# A two-helix minibinder against a sigma-54 factor interaction domain

An arginine stands out on this target, next to a tyrosine on one helix and within reach of both helices of the starting binder. The target is a sigma-54 factor interaction domain-containing protein from an Acidobacteriota bacterium, and the binder is a 74-residue miniprotein.

Target sequence: MPAAKKHPELKDFVRTKNDSMRALLQTVEKVLDHDVNVFILGESGVGKDYFAEAIHSCGKRREKPLVRIDCAAIPADLFEAEIFGFEKGTFTDAVARKAGKLEMAHGGTVYFDAVTSLTANLQAKLLRAIQDKSFTRLGGHEAISFDARIVSSSSTAVESLRNDLLYRINVVTLTIPPLRERREDIPQLARMFVARRKHGIDDAAMQMLMEHRWPGNIRELRNAIDRAVLLEETDVITPNALPSFTSDPVESAAEQQWTLEQLEARYIREVLRQTRNNYSRAAEILGINRKTLLEKRRKYGIE

Starting binder: GREELKRQKAEADEESVAEQKAYAEKVQALHSPESDLSNEEIGREEHRLKKANEAFDRVYLARADELDRQIAAA

Here is the predicted structure of the unmutated complex.
């Protein structure tokens, strides 16, 4: 019998065998019943939207609206009208008053997806609303209060955000690791995506899935499984139904037309990550002296 | 003069950013997996930090708005 519970628990959304993901989920558990502002970082396709939804649905505002604002999708010249709304007659086609997304989020949760896509001017306007806990519609003078839990996300570095905005929306940071750093989870994710459409995935096919880097992360994995289910003629997914995964990073970089600097920066970043920022060891692996490594780190903006 | 007012505004803004950063770091630590605090203890400490931060922010915003008015008038 389904649980008698009235709302989902975090474990219903995310299961993992990966230590970094477990630590992340422990942090999420501690934020659920608090109105602390959360910032979700991670590559495209890692499930940032899914995490934002889980935080809302498992948190104390779960019975209130969850309003998503796709900062990358809304044209900059329309953003203010979408967010703050407008009064009748504010512009030529303003035939009636329209409530903005912040007004609709009052009492609930607002999710700023891809928040680093905002221009500096729009960031300033958003900051003013957050500081004042109120705003006005375009063309209006009425102060509209809003009280919403703020969840934000980005797949890119946050350096494009004003510091005054950054520290107000990023109070607790949740960094979702890319799929290649949580390979332990690939078997259960792949089997979940197969569901009842096939009887499983053979060992050779699973090995291929485990070896691929998944630059498109969970979204790419789901797409590969969906395609394999359609193409596979037997009851079990075999290597023949999977796309040809090229694991050669040089070939991939050439295919994407990377410059030598782009390739070098990526390699340095990876070696530093693998050595946990042990510069002496990283320099040995890279075949350069430590001073040169520090200069290249600064040149490429590597943390 | 106007230049002195701009210097005071920049200093106030920098102080505000530093305070918000410190606040965020303290709250993040409360929610860390390494934290031994119960959910109740987190709530109480977070509330205390939030109230202190709001008090600071109120003073800063009043000061920043006053400086902006004086700069515009100079």
């Amino acid at each position: 019998m389904p649980a008698a519970k009235k709302h989902p628990e975090l474990k219903d959304f995310v299961r993992t065998k990966n230590d970094s993901m477990r630590a992340l989920l422990q942090t999420v558990e501690k934020v659920l019943d608090h109105d602390v502002n959360v910032f979700i970082l991670g590559e495209s396709g890692v499930g940032k939207d899914y995490f934002a939804e889980a935080i809302h649905s498992c948190g104390k505002r779960r019975e209130k609206p969850l309003v998503r604002i796709d900062c990358a999708a809304i044209p900059a010249d329309l953003f203010e009208a979408e967010i703050f709304g407008f009064e009748k007659g504010t512009f030529t086609d303003a035939v009636a008053r329209k409530a903005g997304k912040l007004e609709m989020a009052h009492g609930g949760t607002v999710y700023f997806d891809a928040v680093t896509s905002l221009t500096a001017n729009l960031q300033a306007k958003l900051l003013r609303a957050i500081q004042d806990k109120s705003f006005t519609r375009l063309g209006g003078h009425e102060a509209i209060s809003f009280d919403a839990r703020i969840v934000s996300s980005s797949s890119t570095a946050v350096e494009s955000l004003r510091n005054d905005l950054l520290y107000r929306i990023n109070v607790v940071t949740l960094t979702i690791p890319p799929l290649r750093e949580r390979r332990e989870d690939i078997p259960q994710l792949a089997r979940m995506f197969v569901a009842r459409r096939k009887h499983g995935i053979d060992d050779a096919a699973m090995q291929m899935l485990m070896e691929h880097r998944w630059p498109g992360n969970i979204r790419e994995l789901r797409n590969a499984i969906d395609r394999a289910v359609l193409l596979e003629e037997t009851d079990v997914i075999t290597p023949n139904a999977l796309p040809s995964f090229t694991s050669d990073p040089v070939e991939s970089a050439a295919e994407q037309q990377w410059t030598l600097e782009q390739l070098e920066a990526r390699y340095i970043r990876e070696v530093l990550r693998q050595t946990r920022n042990n510069y002496s060891r990283a320099a040995e692996i890279l075949g350069i002296n430590r001073k040169t490594l520090l200069e290249k780190r600064r040149k490429y903006g590597i943390e | 003069g106007r230049e002195e007012l701009k210097r005071q505004k920049a200093e106030a803004d920098e102080e505000s950013v530093a305070e918000q950063k410190a606040y965020a770091e303290k709250v993040q630590a409360l929610h860390s997996p390494e934290s031994d605090l119960s959910n109740e203890e987190i709530g109480r400490e977070e509330h205390r930090l939030k109230k202190a931060n709001e008090a600071f922010d109120r003073v800063y915003l009043a000061r920043a708005d006053e400086l902006d008015r004086q700069i515009a008038a100079a």

The arginine is R168. The binder's first helix ran past it, Y167 and V171, then ended near target K30 and H34. Its second helix returned past target K133 and Q131. All structures and binding outcomes here were predicted by computer, and none was measured.

## The end of the first helix and the start of the second

The first variant combined Q28A and N39Y, and was predicted to engage the target far less tightly than the starting design. Binder Q28 had hydrogen-bonded to the backbone of target T173, and binder N39 to target H34. Alanine cannot make such a side-chain bond, and tyrosine is much bulkier than asparagine. The variant could not be placed reliably on the target, however, so its contacts and each edit's role remained unknown.

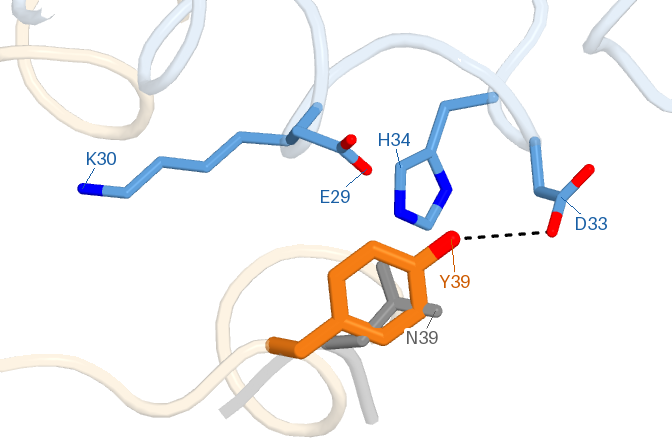
N39Y beside target E29, K30, D33 and H34, with the old side chain gray, the new one orange and target residues blue. Dashes in these pictures mark polar contacts in a single prediction; some don't hold up in repeat predictions, and the text doesn't count them.

## The first helix opposite Y167 and R168

With S16N and Q20G, predicted affinity improved greatly. Binder S16 had only grazed target R168, whereas the longer asparagine hydrogen-bonded to Q131 and R168, reaching the arginine through its backbone as well. Binder Q20 had rested against R168, while glycine hardly met it or Y167. Binder D57 also gained a hydrogen bond to target Q131. Removing the glutamine may have made room for this polar network, though the edits were not separated. Both were carried forward.

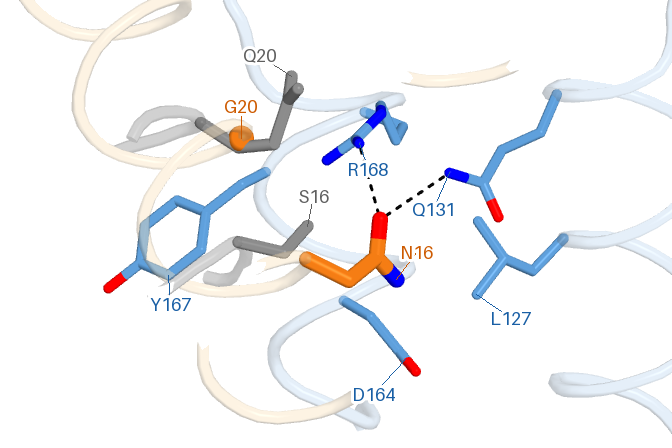
S16N and Q20G with target L127, Q131, D164, Y167 and R168.

In the model, K21Q with S35N probably impaired recognition of the target. Binder position 21 still lay against target Y167, and position 35, in the loop, kept its backbone hydrogen bond to target K30. These contacts did not explain the decline, and the pair was dropped.

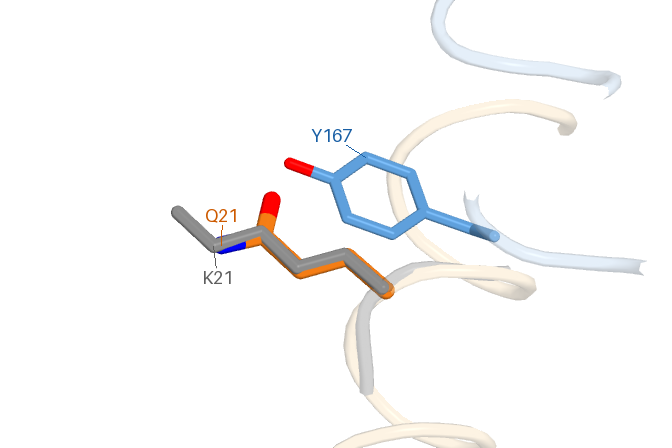
K21Q next to target Y167.

## The connecting loop

The binder bearing S32E was predicted to hold the target about as tightly as the best design so far. Serine and glutamate both bonded to target K30 through the binder's backbone, which may be why the side chain mattered little. Serine stayed.

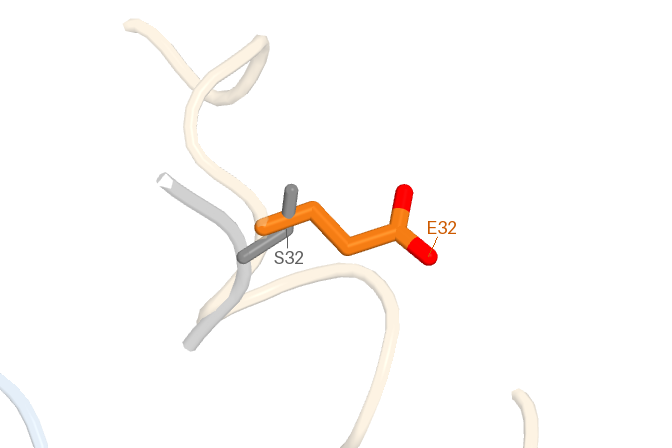
S32E, with no target residue close enough to be drawn.

## Along the face of the first helix

For N16H with K21R, computed affinity fell sharply. Histidine kept the side-chain hydrogen bonds to target Q131 and R168 but lacked the backbone bond to R168, while arginine leaned on target Y167 as lysine had. Binder D57 lost its hydrogen bond to target Q131, and binder L61 its contact with D132. The larger ring may have disturbed the polar network, although K21R could have contributed. Neither edit was kept.

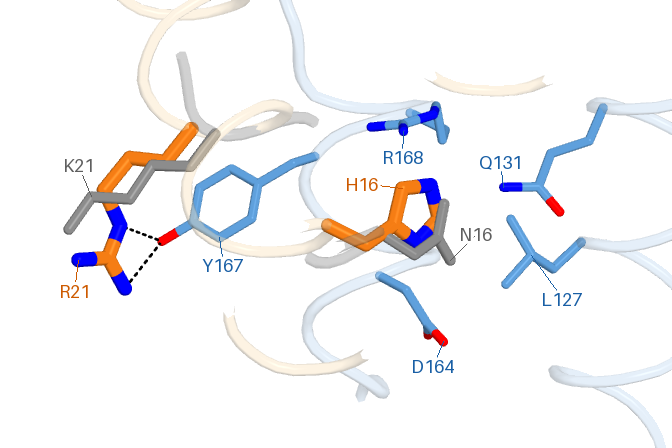
N16H and K21R with target L127, Q131, D164, Y167 and R168.

According to the model, H31F probably enhanced recognition. Binder H31 had nestled among target K30, V31, H34, V36 and V172, with a hydrogen bond to the K30 backbone. Phenylalanine gave up that bond but kept the same neighbors. A valine-lined patch plausibly suits a nonpolar ring better than a polar one. F31 joined the best design so far.

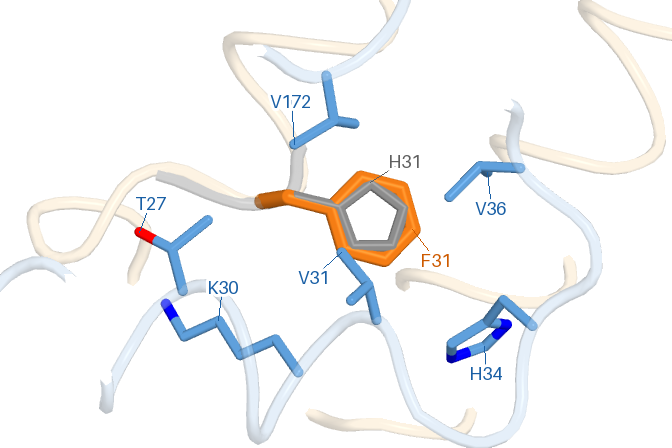
H31F among target T27, K30, V31, H34, V36 and V172.

A24W gave a binder expected to grip less tightly than the best design so far. Alanine had just brushed target Y167, N170 and V171. Tryptophan pressed against Y167 and V171 and hydrogen-bonded to the N170 backbone. The added contacts did not account for the loss, though fitting so large a ring may have carried a cost. Alanine remained.

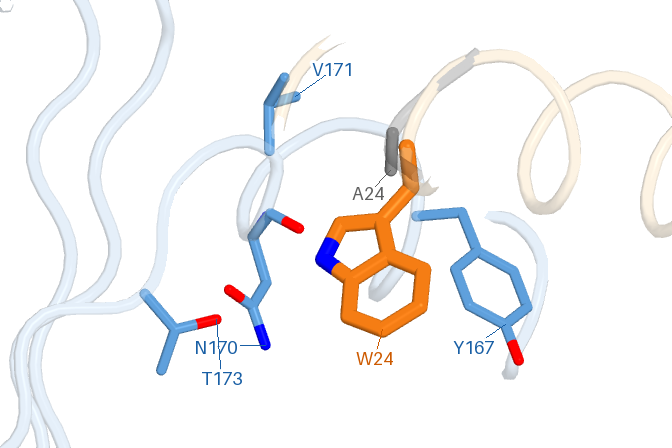
A24W with target Y167, N170, V171 and T173.

Under G20F, predicted affinity was compromised. Phenylalanine lay against target Y167 and R168, which glycine had scarcely reached. But binder N16 lost its backbone bond to R168, D57 its bond to target Q131, and E54 its close packing with target K133. Bulk here seemed to interfere with neighboring contacts, as the original glutamine may have done. Glycine was retained.

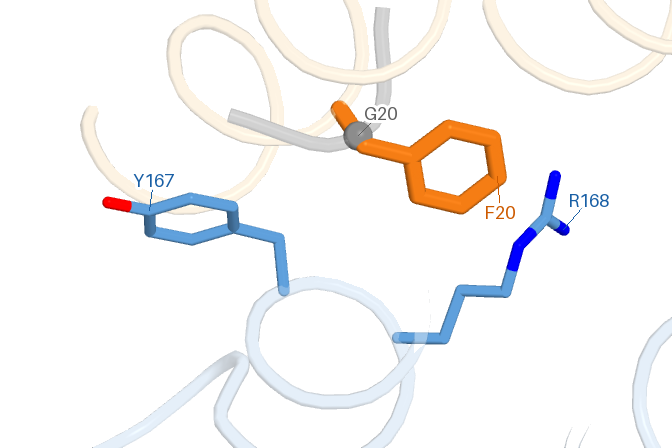
G20F against target Y167 and R168.

## The second helix near K133

E54L with Y60K probably impaired recognition severely, by the model's estimate. Binder E54 had formed a salt bridge with target K133, and binder Y60 had skimmed Q131. Neither replacement held a lasting contact with the target. Binder N16 and D57 also lost their hydrogen bonds to Q131, and N16 its backbone bond to R168. Removing the acid opposite a lysine was a plausible cause, but Y60K may have shared in it. Both were discarded.

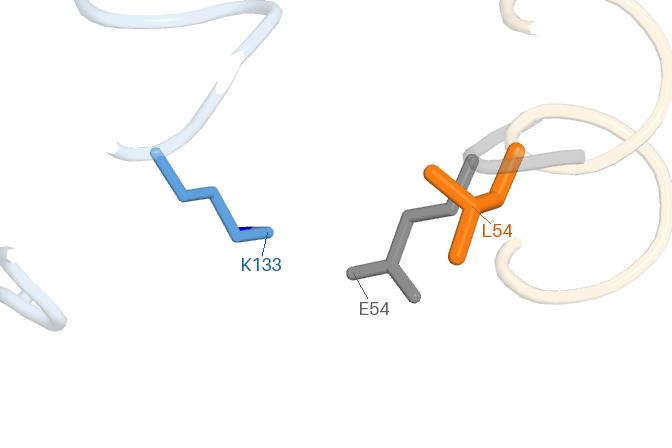
E54L opposite target K133.

## The valine patch

With F31I, the binder was modelled as engaging the target about as tightly as the best design so far. Isoleucine kept contact with target K30, V31 and V172 but did not reach H34 or V36. This suggested that nonpolar character mattered more here than an aromatic ring. Phenylalanine stayed in place.

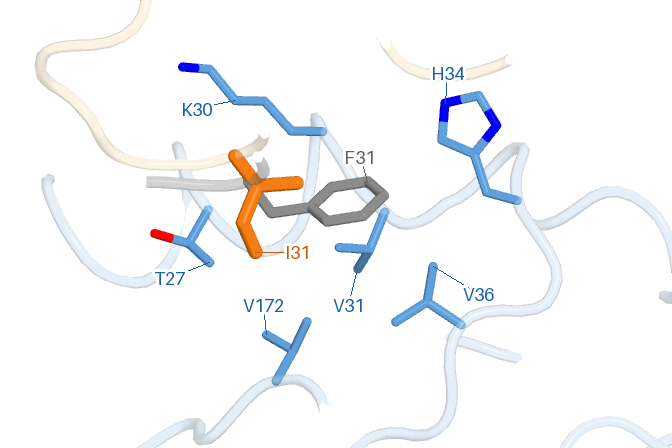
F31I among target T27, K30, V31, H34, V36 and V172.

## Both helices around Y167 and R168

For N53L with E54D, predicted affinity improved. Binder N53 had been at the edge of contact with target R168, and leucine settled against it, perhaps using the hydrocarbon stretch of the arginine side chain. The shorter aspartate preserved the salt bridge to target K133, though without glutamate's packing. The gain came despite binder K50 now lying near the similarly charged K133. Both edits were carried forward, their separate effects unknown.

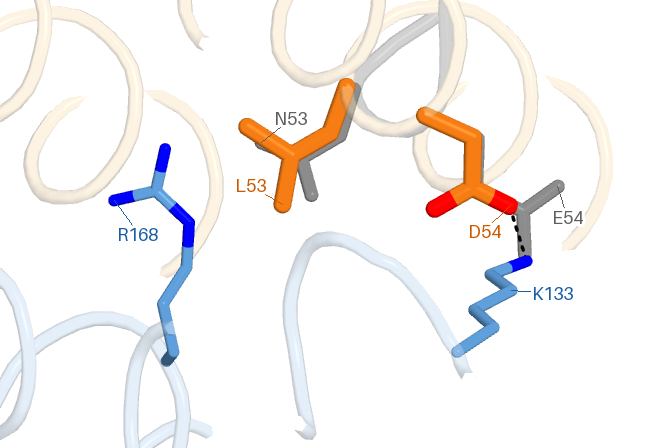
N53L and E54D with target K133 and R168.

The model suggested that K21V with Y60N weakened recognition. Valine still met target Y167, but binder V17 no longer did, and asparagine lost the faint contact binder Y60 had made with target Q131. Thinner coverage of Y167 may have mattered, as may valine's poor fit to helices. The pair was set aside.

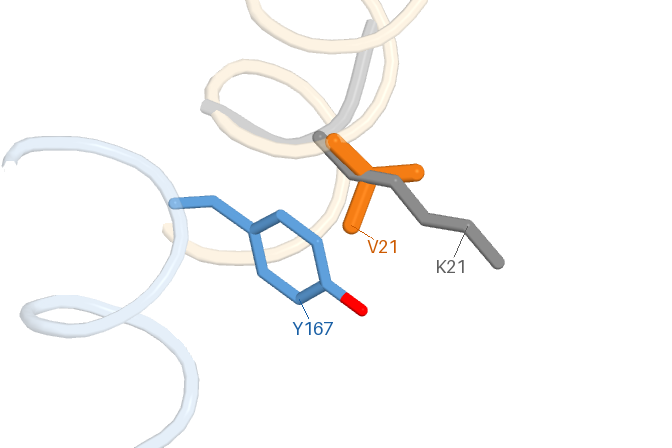
K21V next to target Y167.

The binder carrying V17T and E46F was predicted to bind about as tightly as the best design so far. Threonine kept valine's contacts with target N163 and Y167 but lost D164. On the second helix, glutamate had only approached target V36, while phenylalanine spread over H34, D35 and V36. The edits may have offset each other or both been neutral, and neither was adopted.

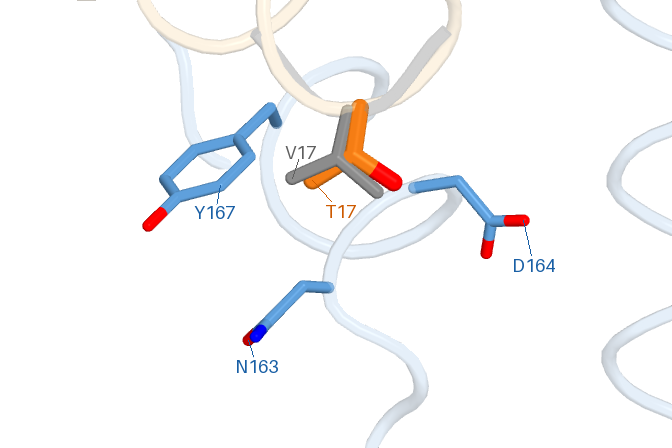
V17T with target N163, D164 and Y167.

## The valine patch and the target's arginines

With F31H and D65E, computed affinity declined. Histidine regained its bond to the target K30 backbone but lacked phenylalanine's contact with V36. Binder D65 had formed a salt bridge with target R128, which the longer glutamate hardly reached, although binder Y60 moved closer to target Q131. The earlier H31F result implicated histidine, and the lost bridge may have added to the cost. Neither edit survived.

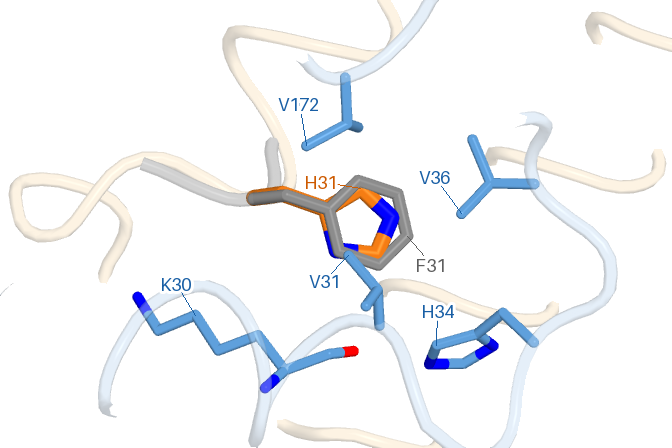
F31H among target K30, V31, H34, V36 and V172.

In the model, L53R probably impaired recognition. Where leucine had rested against target R168, arginine brought a positive charge close to it. Binder N16 lost its hydrogen bonds to R168 and Q131, suggesting that repulsion had unsettled the network. Small gains by binder F31 and P33, at target T27 and A23, evidently did not compensate. Leucine was kept.

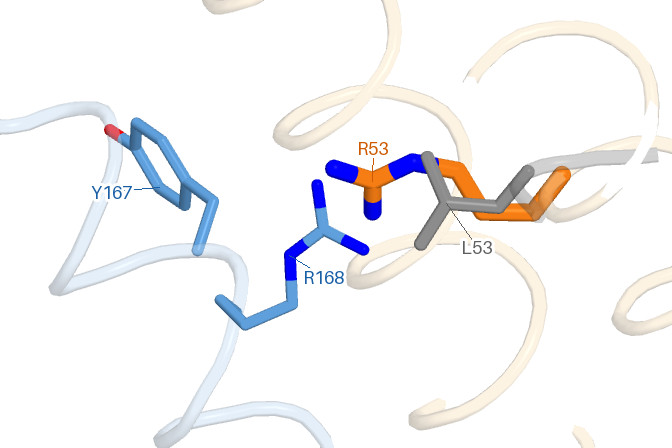
L53R beside target Y167 and R168.

## The whole interface

The best design overall carried S16N, Q20G, H31F, N53L and E54D. It was predicted to bind far better than the start, with a confidently modelled interface.

Final binder: GREELKRQKAEADEENVAEGKAYAEKVQALFSPESDLSNEEIGREEHRLKKALDAFDRVYLARADELDRQIAAA

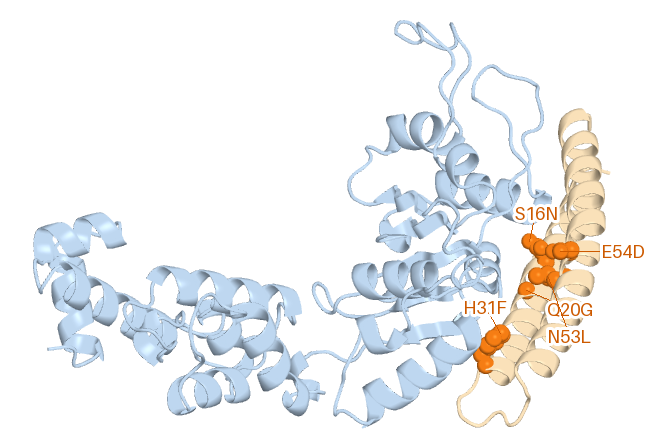
The final complex, with the target pale blue, the binder pale orange and the side chains that differ from the start as orange spheres.

Around target R168 and Q131, the predictions favored a polar network made by binder N16 and D57, with glycine leaving room at 20 and leucine at 53 resting against the arginine. They also favored a nonpolar side chain at 31, phenylalanine or isoleucine, for the patch around target V31 and V172.

The better designs kept an acid at binder 54 for target K133, aspartate at 65 for R128, and K21 against Y167. They also kept Q28 and N39 as hydrogen-bond partners for target T173 and H34. These positions were only edited in pairs, so their individual importance is less certain.

The predictions argued against large rings at binder 20 and 24, histidine at 31 and a positive charge at 53. Added contact alone did not reliably help, and variants that disrupted the bonds to target Q131 or R168 were consistently predicted to bind less well.